Designing a nanobody against an actinomycete polyketide cyclase

The surface this nanobody covers on its target, a polyketide cyclase from Actinomycetes, brings together a strand, neighbouring loops and a leucine-rich stretch of helix. Much of it is hydrophobic, with an arginine and an aspartate along the strand. All structures and changes in binding described here come from a computational model, and none has been measured.

Target sequence: MSTITGRRVVRASLDDAARLFLDWSQDARWRAQVRRMTVEPPGPARAGQRIVEELRFAGLDFVTPTRVEHAGPTDAEYRGGSAAVTVHGARRLQALPEGRVALVATLHIRLRGPLRPLTGLLAPSYRRLQEHDLDRLARILDSGTPDGDRAPLRERSAT

Starting nanobody: QVQLVESGGGLVQPGGSLRLSCAASGFTFDDHMMNWVRQPPGKGLEWVSGIIAIGNAKVYADSVEGRFTIIRDNDKKMVYLQMTSLKTEDTAVYYCAKDVIFGLSGDGPRVSHEGQGTQVTVSS

Structure prediction before any mutation:
């Protein structure tokens, strides 16, 4: 079992951040390896919503169903899995001074079945993927709009 | 153009050994999990083994673990399946595959193939 946590601070309203971070149907806009996210019912996260993630990672294709167990204005929690993987995760927004918001993503993941021996090997690579994805999300939000033509905010640290 | 060309099949007695080869071209080989799948007579495809690019980690179906070894050579774009302790139930057409989907079924990944395969027949 691997636990992967990422955090980014952005200059955006809570509503703008929630529109992307707490709506799994939007994940393909900022997660590079997600091929498709299907949510039922459509729209932002709400308790009982079913999610099917189609992901290509490390040269493997995964289809992972999950369900939202809790959703509020600033957080959501989901759990599920398949014959290949068990997942449990959460996304949270935290308002900060001066118009800023912290984005926090936590994921607990375990590979199952024939892939079970690979969990420890793949976790560092998935952590790096999550870091890149959060950087992309932060750039979208720091521009003050979620639209595709905005200039991204430069990273705070050196590249 | 994706191409996967399998070879090395044949007729062998129970307990025997064979080594299958797969030559790959037309895609970025190093970025893909490479797999062996098989189709027994009158049955559907079943996943046998896979090898991922990260660390060359190997995974096997329960029915072949301990008897088969998958090997990849990224420089030559080759995948091999070293089979030992062969059983009559290993009789099948064997295919190399680069695209399998995990999570759709409890019985293993959904598989497809692109080559013609190579026949392995295990018979007294």
């Amino acid at each position: 079992m691997s636990t992967i946590t990422g955090r980014r601070v952005v200059r955006a309203s809570l509503d703008d951040a929630a529109r992307l971070f707490l709506d799994w149907s939007q994940d393909a806009r900022w997660r590079a390896q997600v091929r498709r996210m299907t949510v039922e019912p459509p729209g932002p996260a709400r308790a009982g919503q079913r999610i099917v993630e189609e992901l290509r990672f490390a040269g493997l294709d995964f289809v992972t169903p999950t369900r939202v167990e809790h959703a509020g204005p600033t957080d959501a929690e989901y759990r599920g899995g398949s014959a290949a993987v068990t997942v449990h995760g959460a996304r949270r927004l935290q308002a900060l001074p001066e118009g800023r918001v912290a984005l926090v993503a936590t994921l607990h993941i375990r590979l199952r079945g024939p892939l079970r021996p690979l969990t420890g090997l793949l976790a560092p690579s998935y952590r790096r993927l999550q870091e890149h994805d959060l950087d992309r999300l932060a750039r979208i939000l720091d521009s003050g709009t979620p639209d595709g033509d905005r200039a991204p905010l430069r990273e705070r640290s050196a590249t | 153009q994706v191409q996967l060309v399998e070879s090395g099949g044949g007729l062998v007695q129970p307990g025997g050994s064979l080594r299958l080869s797969c030559a790959a071209s037309g895609f970025t080989f190093d970025d893909h999990m490479m797999n062996w799948v098989r189709q027994p007579p009158g049955k559907g495809l079943e996943w046998v083994s896979g090898i991922i690019a990260i660390g060359n980690a190997k995974v096997y179906a329960d029915s072949v673990e301990g008897r088969f070894t998958i090997i990849r050579d990224n420089d030559k774009k080759m995948v091999y399946l070293q089979m030992t302790s062969l059983k009559t139930e290993d009789t099948a057409v064997y295919y190399c595959a680069k695209d399998v989907i995990f999570g759709l079924s409890g019985d293993g990944p959904r598989v497809s193939h692109e080559g013609q395969g190579t026949q392995v027949t295990v018979s007294s």

Residues are numbered sequentially along each chain, without an antibody numbering scheme. Each trial makes replacements in the reference, the best binder so far, and is compared with it.

Trial 1. Binder V59 rests against target P114, L115 and L118. What consequence is V59S predicted to have for binding?

Prediction: Binding becomes weaker. Serine hydrogen-bonds to the backbone of target P114 but gives up valine's packing. Binder I52 and F102 gain contacts with target L121 and P114, respectively, yet these gains apparently cannot make up for a polar group on a hydrophobic patch.

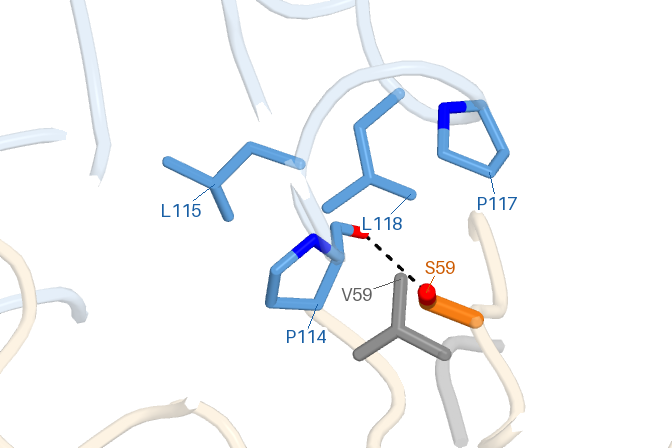
V59S beside target P114, L115, P117 and L118, with the old side chain gray, the new one orange and target residues blue. In every panel, a dashed line is a polar contact in that particular model; only those that persist from model to model count as bonds in the text.

Trial 2. Binder H32 hydrogen-bonds to target R56, while V59 meets target P114, L115 and L118. Would the variant with H32D and V59Y be expected to bind less well than the reference?

Prediction: Yes, far less well. The model finds no reliable placement for the binder. Tyrosine may be too bulky for valine's site, but its effect cannot be separated from the aspartate's.

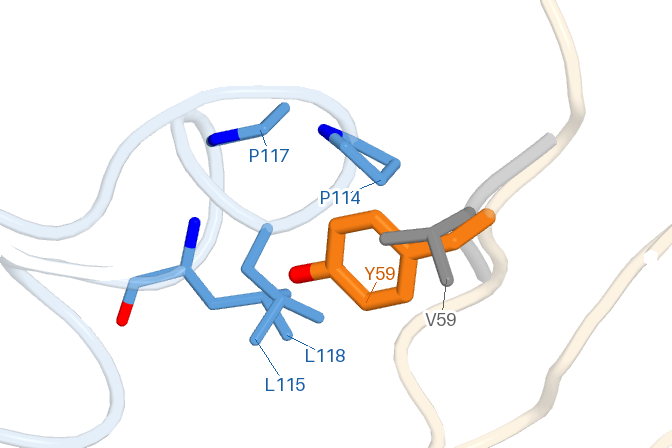
V59Y laid onto the reference pose, with target P114, L115, P117 and L118.

Trial 3. Binder A57 only grazes target L118 and L121. Should I prioritize A57V when choosing which binders to make?

Prediction: No, deprioritize it; computed binding falls sharply. No dependable bound arrangement emerges. Although valine is chemically suited to leucines, there may be no room for a branched side chain here.

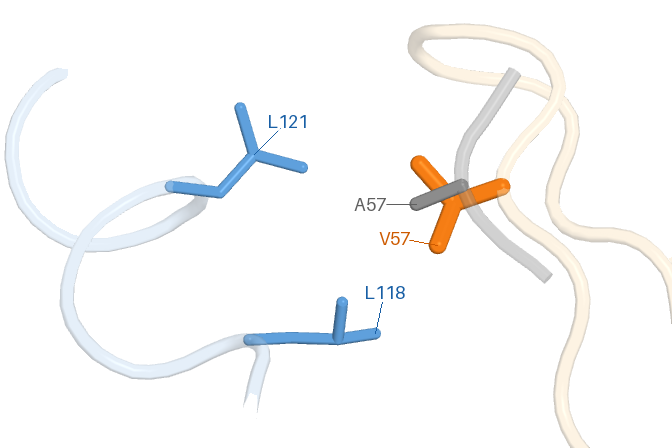
A57V with target L118 and L121.

Trial 4. Binder G55 has no consistent contact with the target, and binder S105 just brushes target A83. Do G55K and S105G give better predicted affinity than the reference has?

Prediction: Yes, better affinity, and both replacements are carried forward. K55 lies against target L121, plausibly using the hydrocarbon part of its side chain. G105 makes no lasting contact, and binder M33 loses its backbone hydrogen bond with target G59. The added packing may help, but neither replacement is tested alone.

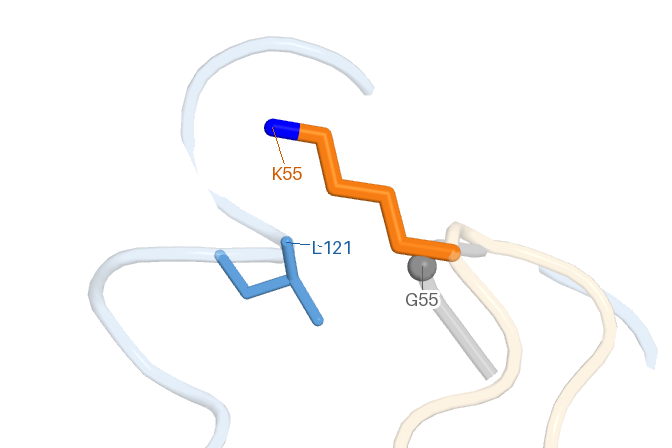
G55K with target L121.

Trial 5. Binder H32 forms a hydrogen bond with R56 on the target strand. What does H32Y do to modelled binding?

Prediction: Binding becomes stronger, and Y32 joins the reference. Tyrosine trades the hydrogen bond for packing against target R56, and aromatic rings are often good partners for arginine. Binder D31 also gains a backbone hydrogen bond to that arginine, and the bond between binder M33 and target G59 returns, suggesting that the whole loop sits better.

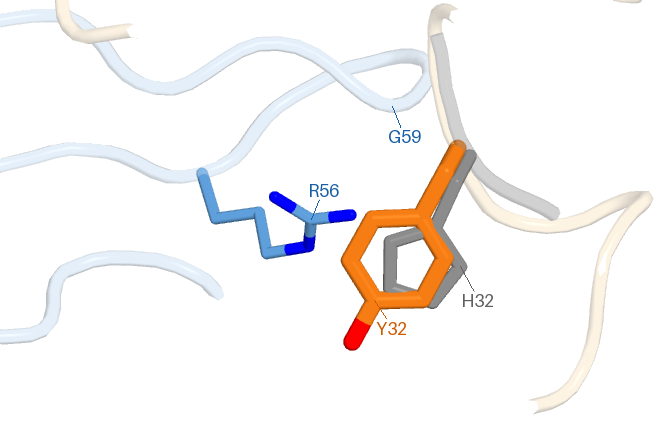
H32Y with target R56 and G59.

Trial 6. Binder K55 leans on L121 in the target helix. Would the K55L variant be expected to bind less well than the reference?

Prediction: Yes, much less well. Leucine still meets target L121, but neighbouring binder I54 no longer does. The contacts hardly explain so large a drop; perhaps this position suits a flexible chain whose charged tip can stay in water.

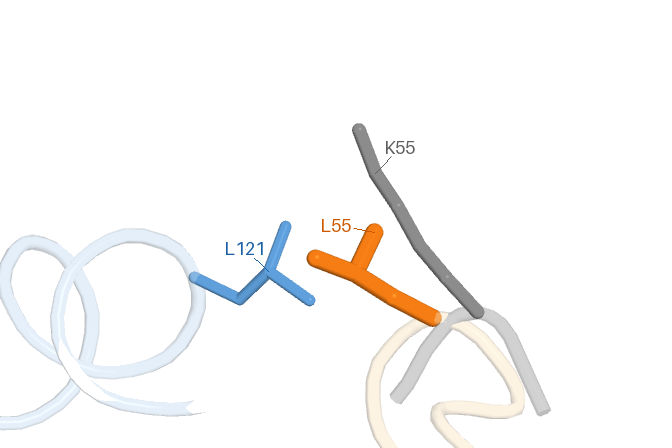
K55L with target L121.

Trial 7. Binder I52 contacts target L60 and L118, and binder V59 contacts target P114, L115 and L118. Should I prioritize a binder carrying I52L and V59I?

Prediction: No, deprioritize it; modelled binding falls. L52 keeps the same partners, but I59 loses target L115, and the backbone bond between binder M33 and target G59 disappears. Both side chains remain hydrophobic, so shape is the likely problem, though this pair does not show at which position.

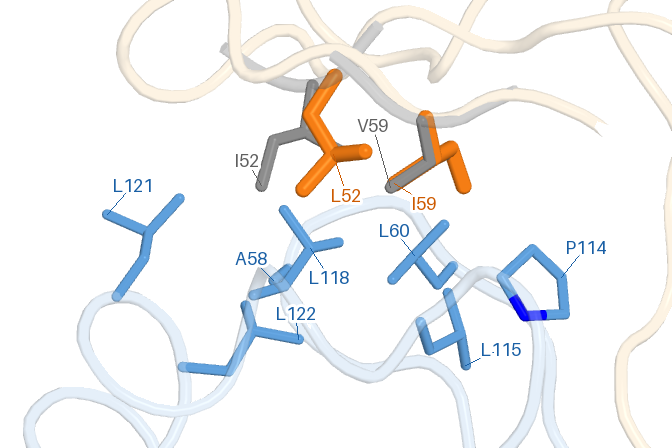
I52L and V59I with target L60, P114, L115, L118 and nearby residues.

Trial 8. Binder M33 touches target L60 and shares a backbone hydrogen bond with target G59. Does M33H improve on the predicted affinity of the reference?

Prediction: No, affinity is far poorer. The model cannot settle on a bound position. Histidine could in principle make the same backbone bond, so its rigid, more polar ring is probably a poor substitute for methionine against the leucine.

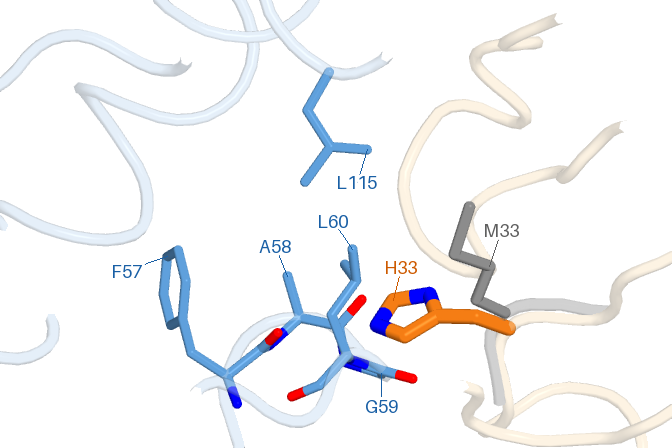
M33H laid onto the reference pose, with target F57, A58, G59, L60 and L115.

Trial 9. Binder K55 lies on target L121, and binder A57 skims target L118 and L121. What is the predicted consequence of K55L together with A57Y?

Prediction: Binding becomes much weaker, with no trustworthy pose to inspect. K55L is already very costly alone, so the tyrosine's share is unknown. Crowding at position 57 would fit the A57V result.

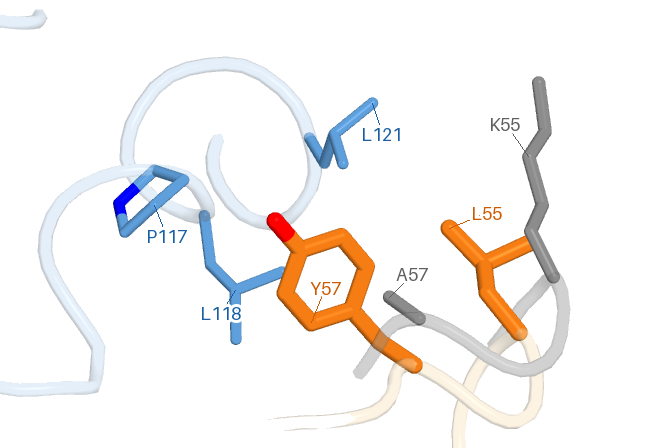
K55L and A57Y with target P117, L118 and L121.

Trial 10. Binder I52 spans target L60 and L118, linking strand and helix. Would a variant with I52L alone be expected to bind less well than the reference?

Prediction: Yes, less well. Leucine keeps both contacts and adds target L122, while binder I54 loses target L121. Moving the branch point of the side chain may disturb neighbouring packing by more than the new contact repays.

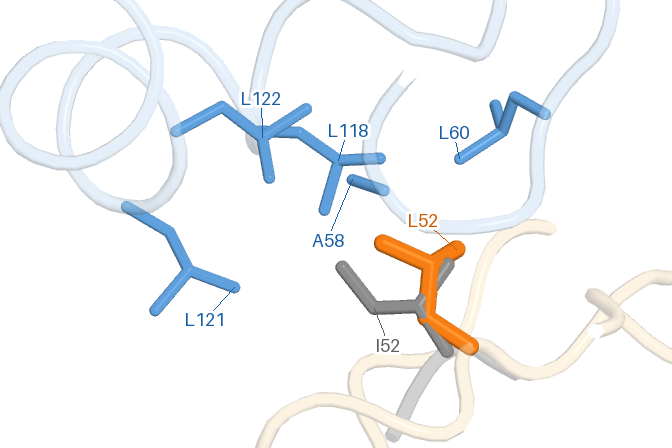
I52L with target A58, L60, L118, L121 and L122.

Trial 11. Binder V59 sits where target loop residues P114 and L115 meet L118 of the helix. Should V59L be a priority for making?

Prediction: No, deprioritize it; computed binding drops steeply. Leucine retains only target L118. It is longer than valine and branches farther from the backbone, and that shape seems to fit badly despite its hydrophobicity.

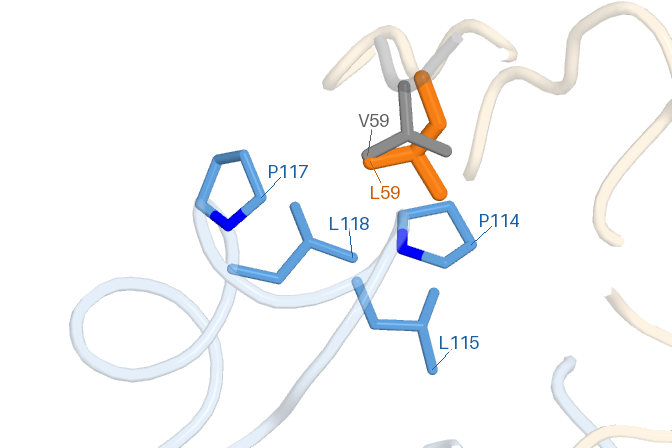
V59L with target P114, L115, P117 and L118.

Trial 12. Binder D31 makes a backbone hydrogen bond to target R56, and binder V59 covers target P114, L115 and L118. Do D31P and V59I give better modelled affinity than the reference has?

Prediction: No, poorer affinity. P31 loses the hydrogen bond and only brushes target G59, I59 loses target L115, and binder M33 loses its backbone bond to target G59. Proline restricts the backbone and may distort this loop, although it is not tested alone.

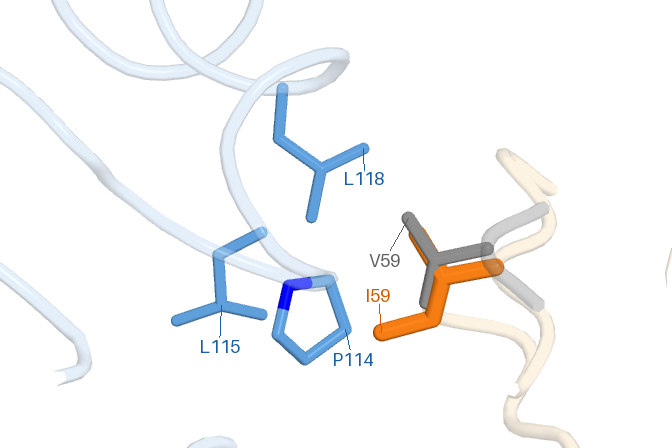
V59I with target P114, L115 and L118.

Trial 13. Binder F102 nestles among target L60, F62, A84 and L115, while its backbone hydrogen-bonds to those of target D61 and V63. What consequence does F102W have for computed binding?

Prediction: Binding becomes stronger, and W102 enters the reference. Tryptophan preserves all of these interactions and also reaches target P114. Its larger ring probably fills the hydrophobic site more completely without disturbing the backbone pairing.

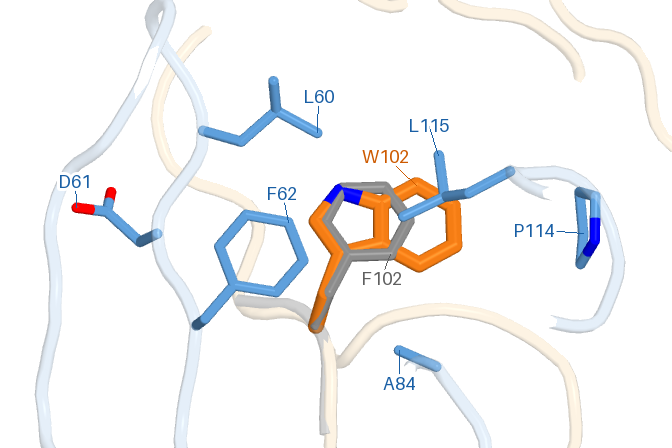
F102W with target L60, D61, F62, A84, P114 and L115.

Trial 14. Binder V100 makes only glancing contact with target D61. Would the V100K variant be expected to bind less well than the reference?

Prediction: Yes, far less well. Lysine likewise only grazes the aspartate and forms no salt bridge with it. Binder A57 gains packing with target L118, and binder D99 a salt bridge to target R56, so the contacts do not explain the loss. Valine may help shape the loop that carries binder W102.

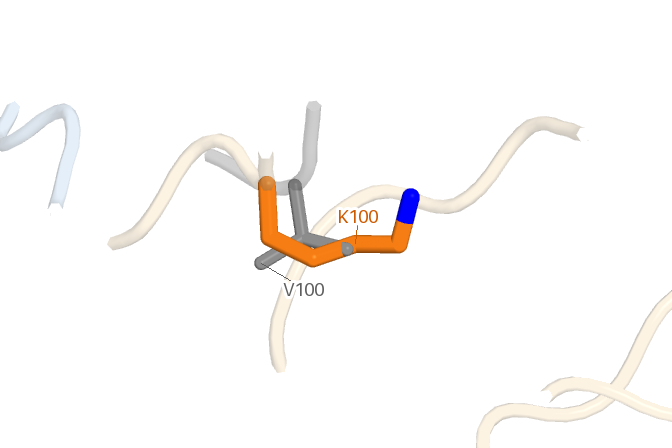
V100K, with no target residue close enough to be drawn.

Trial 15. In the reference, which now carries W102, binder V59 still touches target P114, L115 and L118. Should I prioritize V59I on its own?

Prediction: There is no particular reason to; modelled binding is about the same, and the reference keeps valine. Isoleucine retains only target L118, just as leucine does, so contacts alone cannot explain why it fares better. Sharing valine's branch next to the backbone may matter, as may the presence of W102.

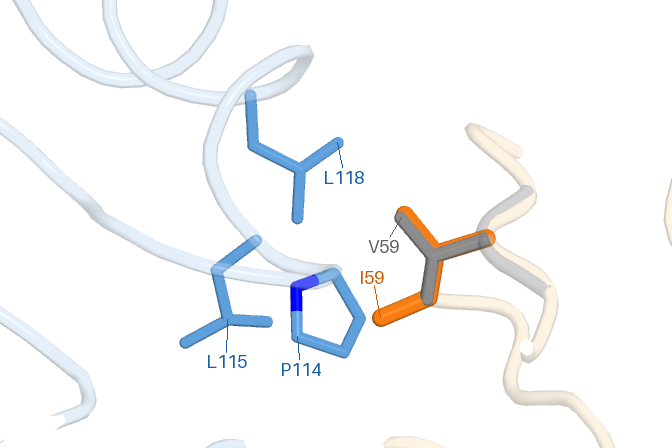
V59I beside target P114, L115 and L118.

Trial 16. Binder Y32 lies against target R56, and binder I52 now rests on target L60. Do Y32L and I52W give better predicted affinity than the reference has?

Prediction: No, poorer affinity. W52 hydrogen-bonds to the backbone of target A58 and contacts target A58, L60, L118, L121 and L122. However, L32 leaves the arginine and merely skims target G59, while binder D31, I54 and W102 lose their interactions with target R56, L121 and L60, respectively. These losses seem to outweigh the new packing, and either replacement could be responsible.

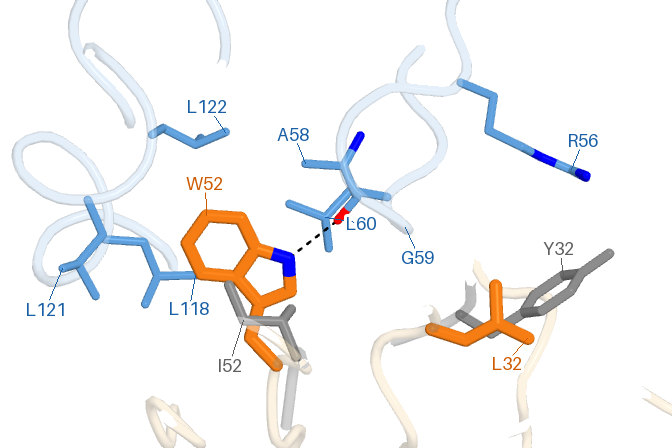
Y32L and I52W with target R56, A58, G59, L60, L118, L121 and L122.

Trial 17. Binder M33 bonds to the backbone of target G59 and touches target L60, while binder I54 meets target L121. What do M33Y and I54V do to predicted binding?

Prediction: Binding becomes much weaker. Y33 presses against target G59 and L60 without the backbone bond, V54 keeps target L121, and binder W102 loses target L60. A ring fitting poorly at position 33 would agree with M33H, but I54V may also contribute.

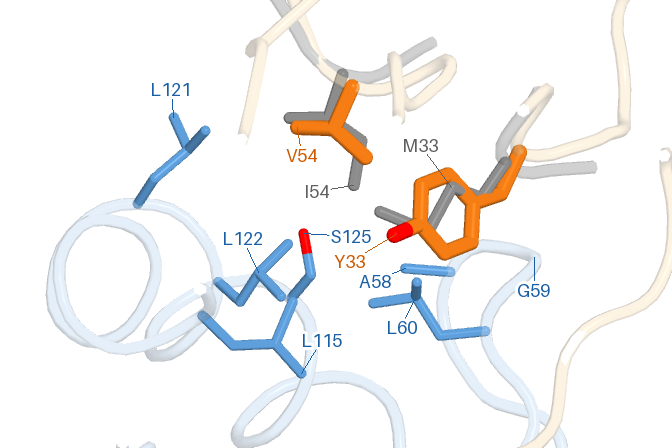
M33Y and I54V with target G59, L60, L121 and nearby residues.

The best design overall carries H32Y, G55K, F102W and S105G. It is predicted to bind far better than the starting nanobody, and its interface is modelled with confidence.

Final nanobody: QVQLVESGGGLVQPGGSLRLSCAASGFTFDDYMMNWVRQPPGKGLEWVSGIIAIKNAKVYADSVEGRFTIIRDNDKKMVYLQMTSLKTEDTAVYYCAKDVIWGLGGDGPRVSHEGQGTQVTVSS

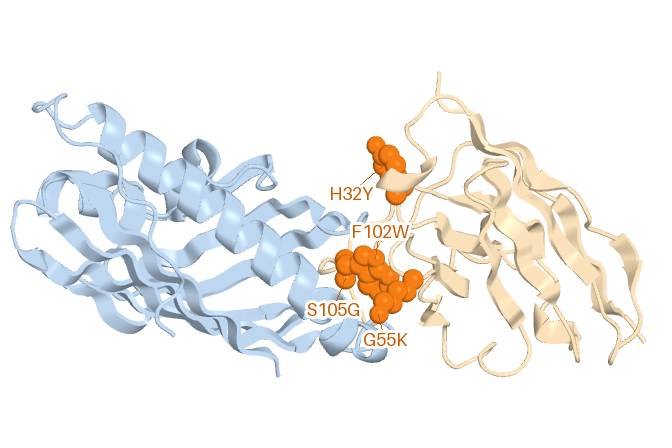
The final complex, with the target pale blue, the binder pale orange and side chains that differ from the start as orange spheres.

Against this target, the predictions favor backbone hydrogen bonds along the strand and its adjoining loop, surrounded by closely fitted hydrophobic side chains. At binder position 102 they prefer tryptophan, covering target L60, F62, A84, P114 and L115 while pairing with the backbone of target D61 and V63. They also favor tyrosine at 32 against target R56, a backbone at 31 that can bond to the same arginine, and flexible methionine at 33 beside target G59 and L60.

Elsewhere they favor isoleucine at binder position 52 and valine at 59, where isoleucine is tolerated alongside W102. Binder I54 and K55 cover target L121, with lysine much preferred to leucine at 55. Binder W47 and L104 complete the interface at target P114 and V63, though neither is varied.

The predictions argue against leucine at binder positions 52, 55 or 59, serine at 59 and lysine at 100, and probably against rings at 33 or added bulk at 57. Even on this hydrophobic surface, they tend to reward a new contact when the packing around it stays intact.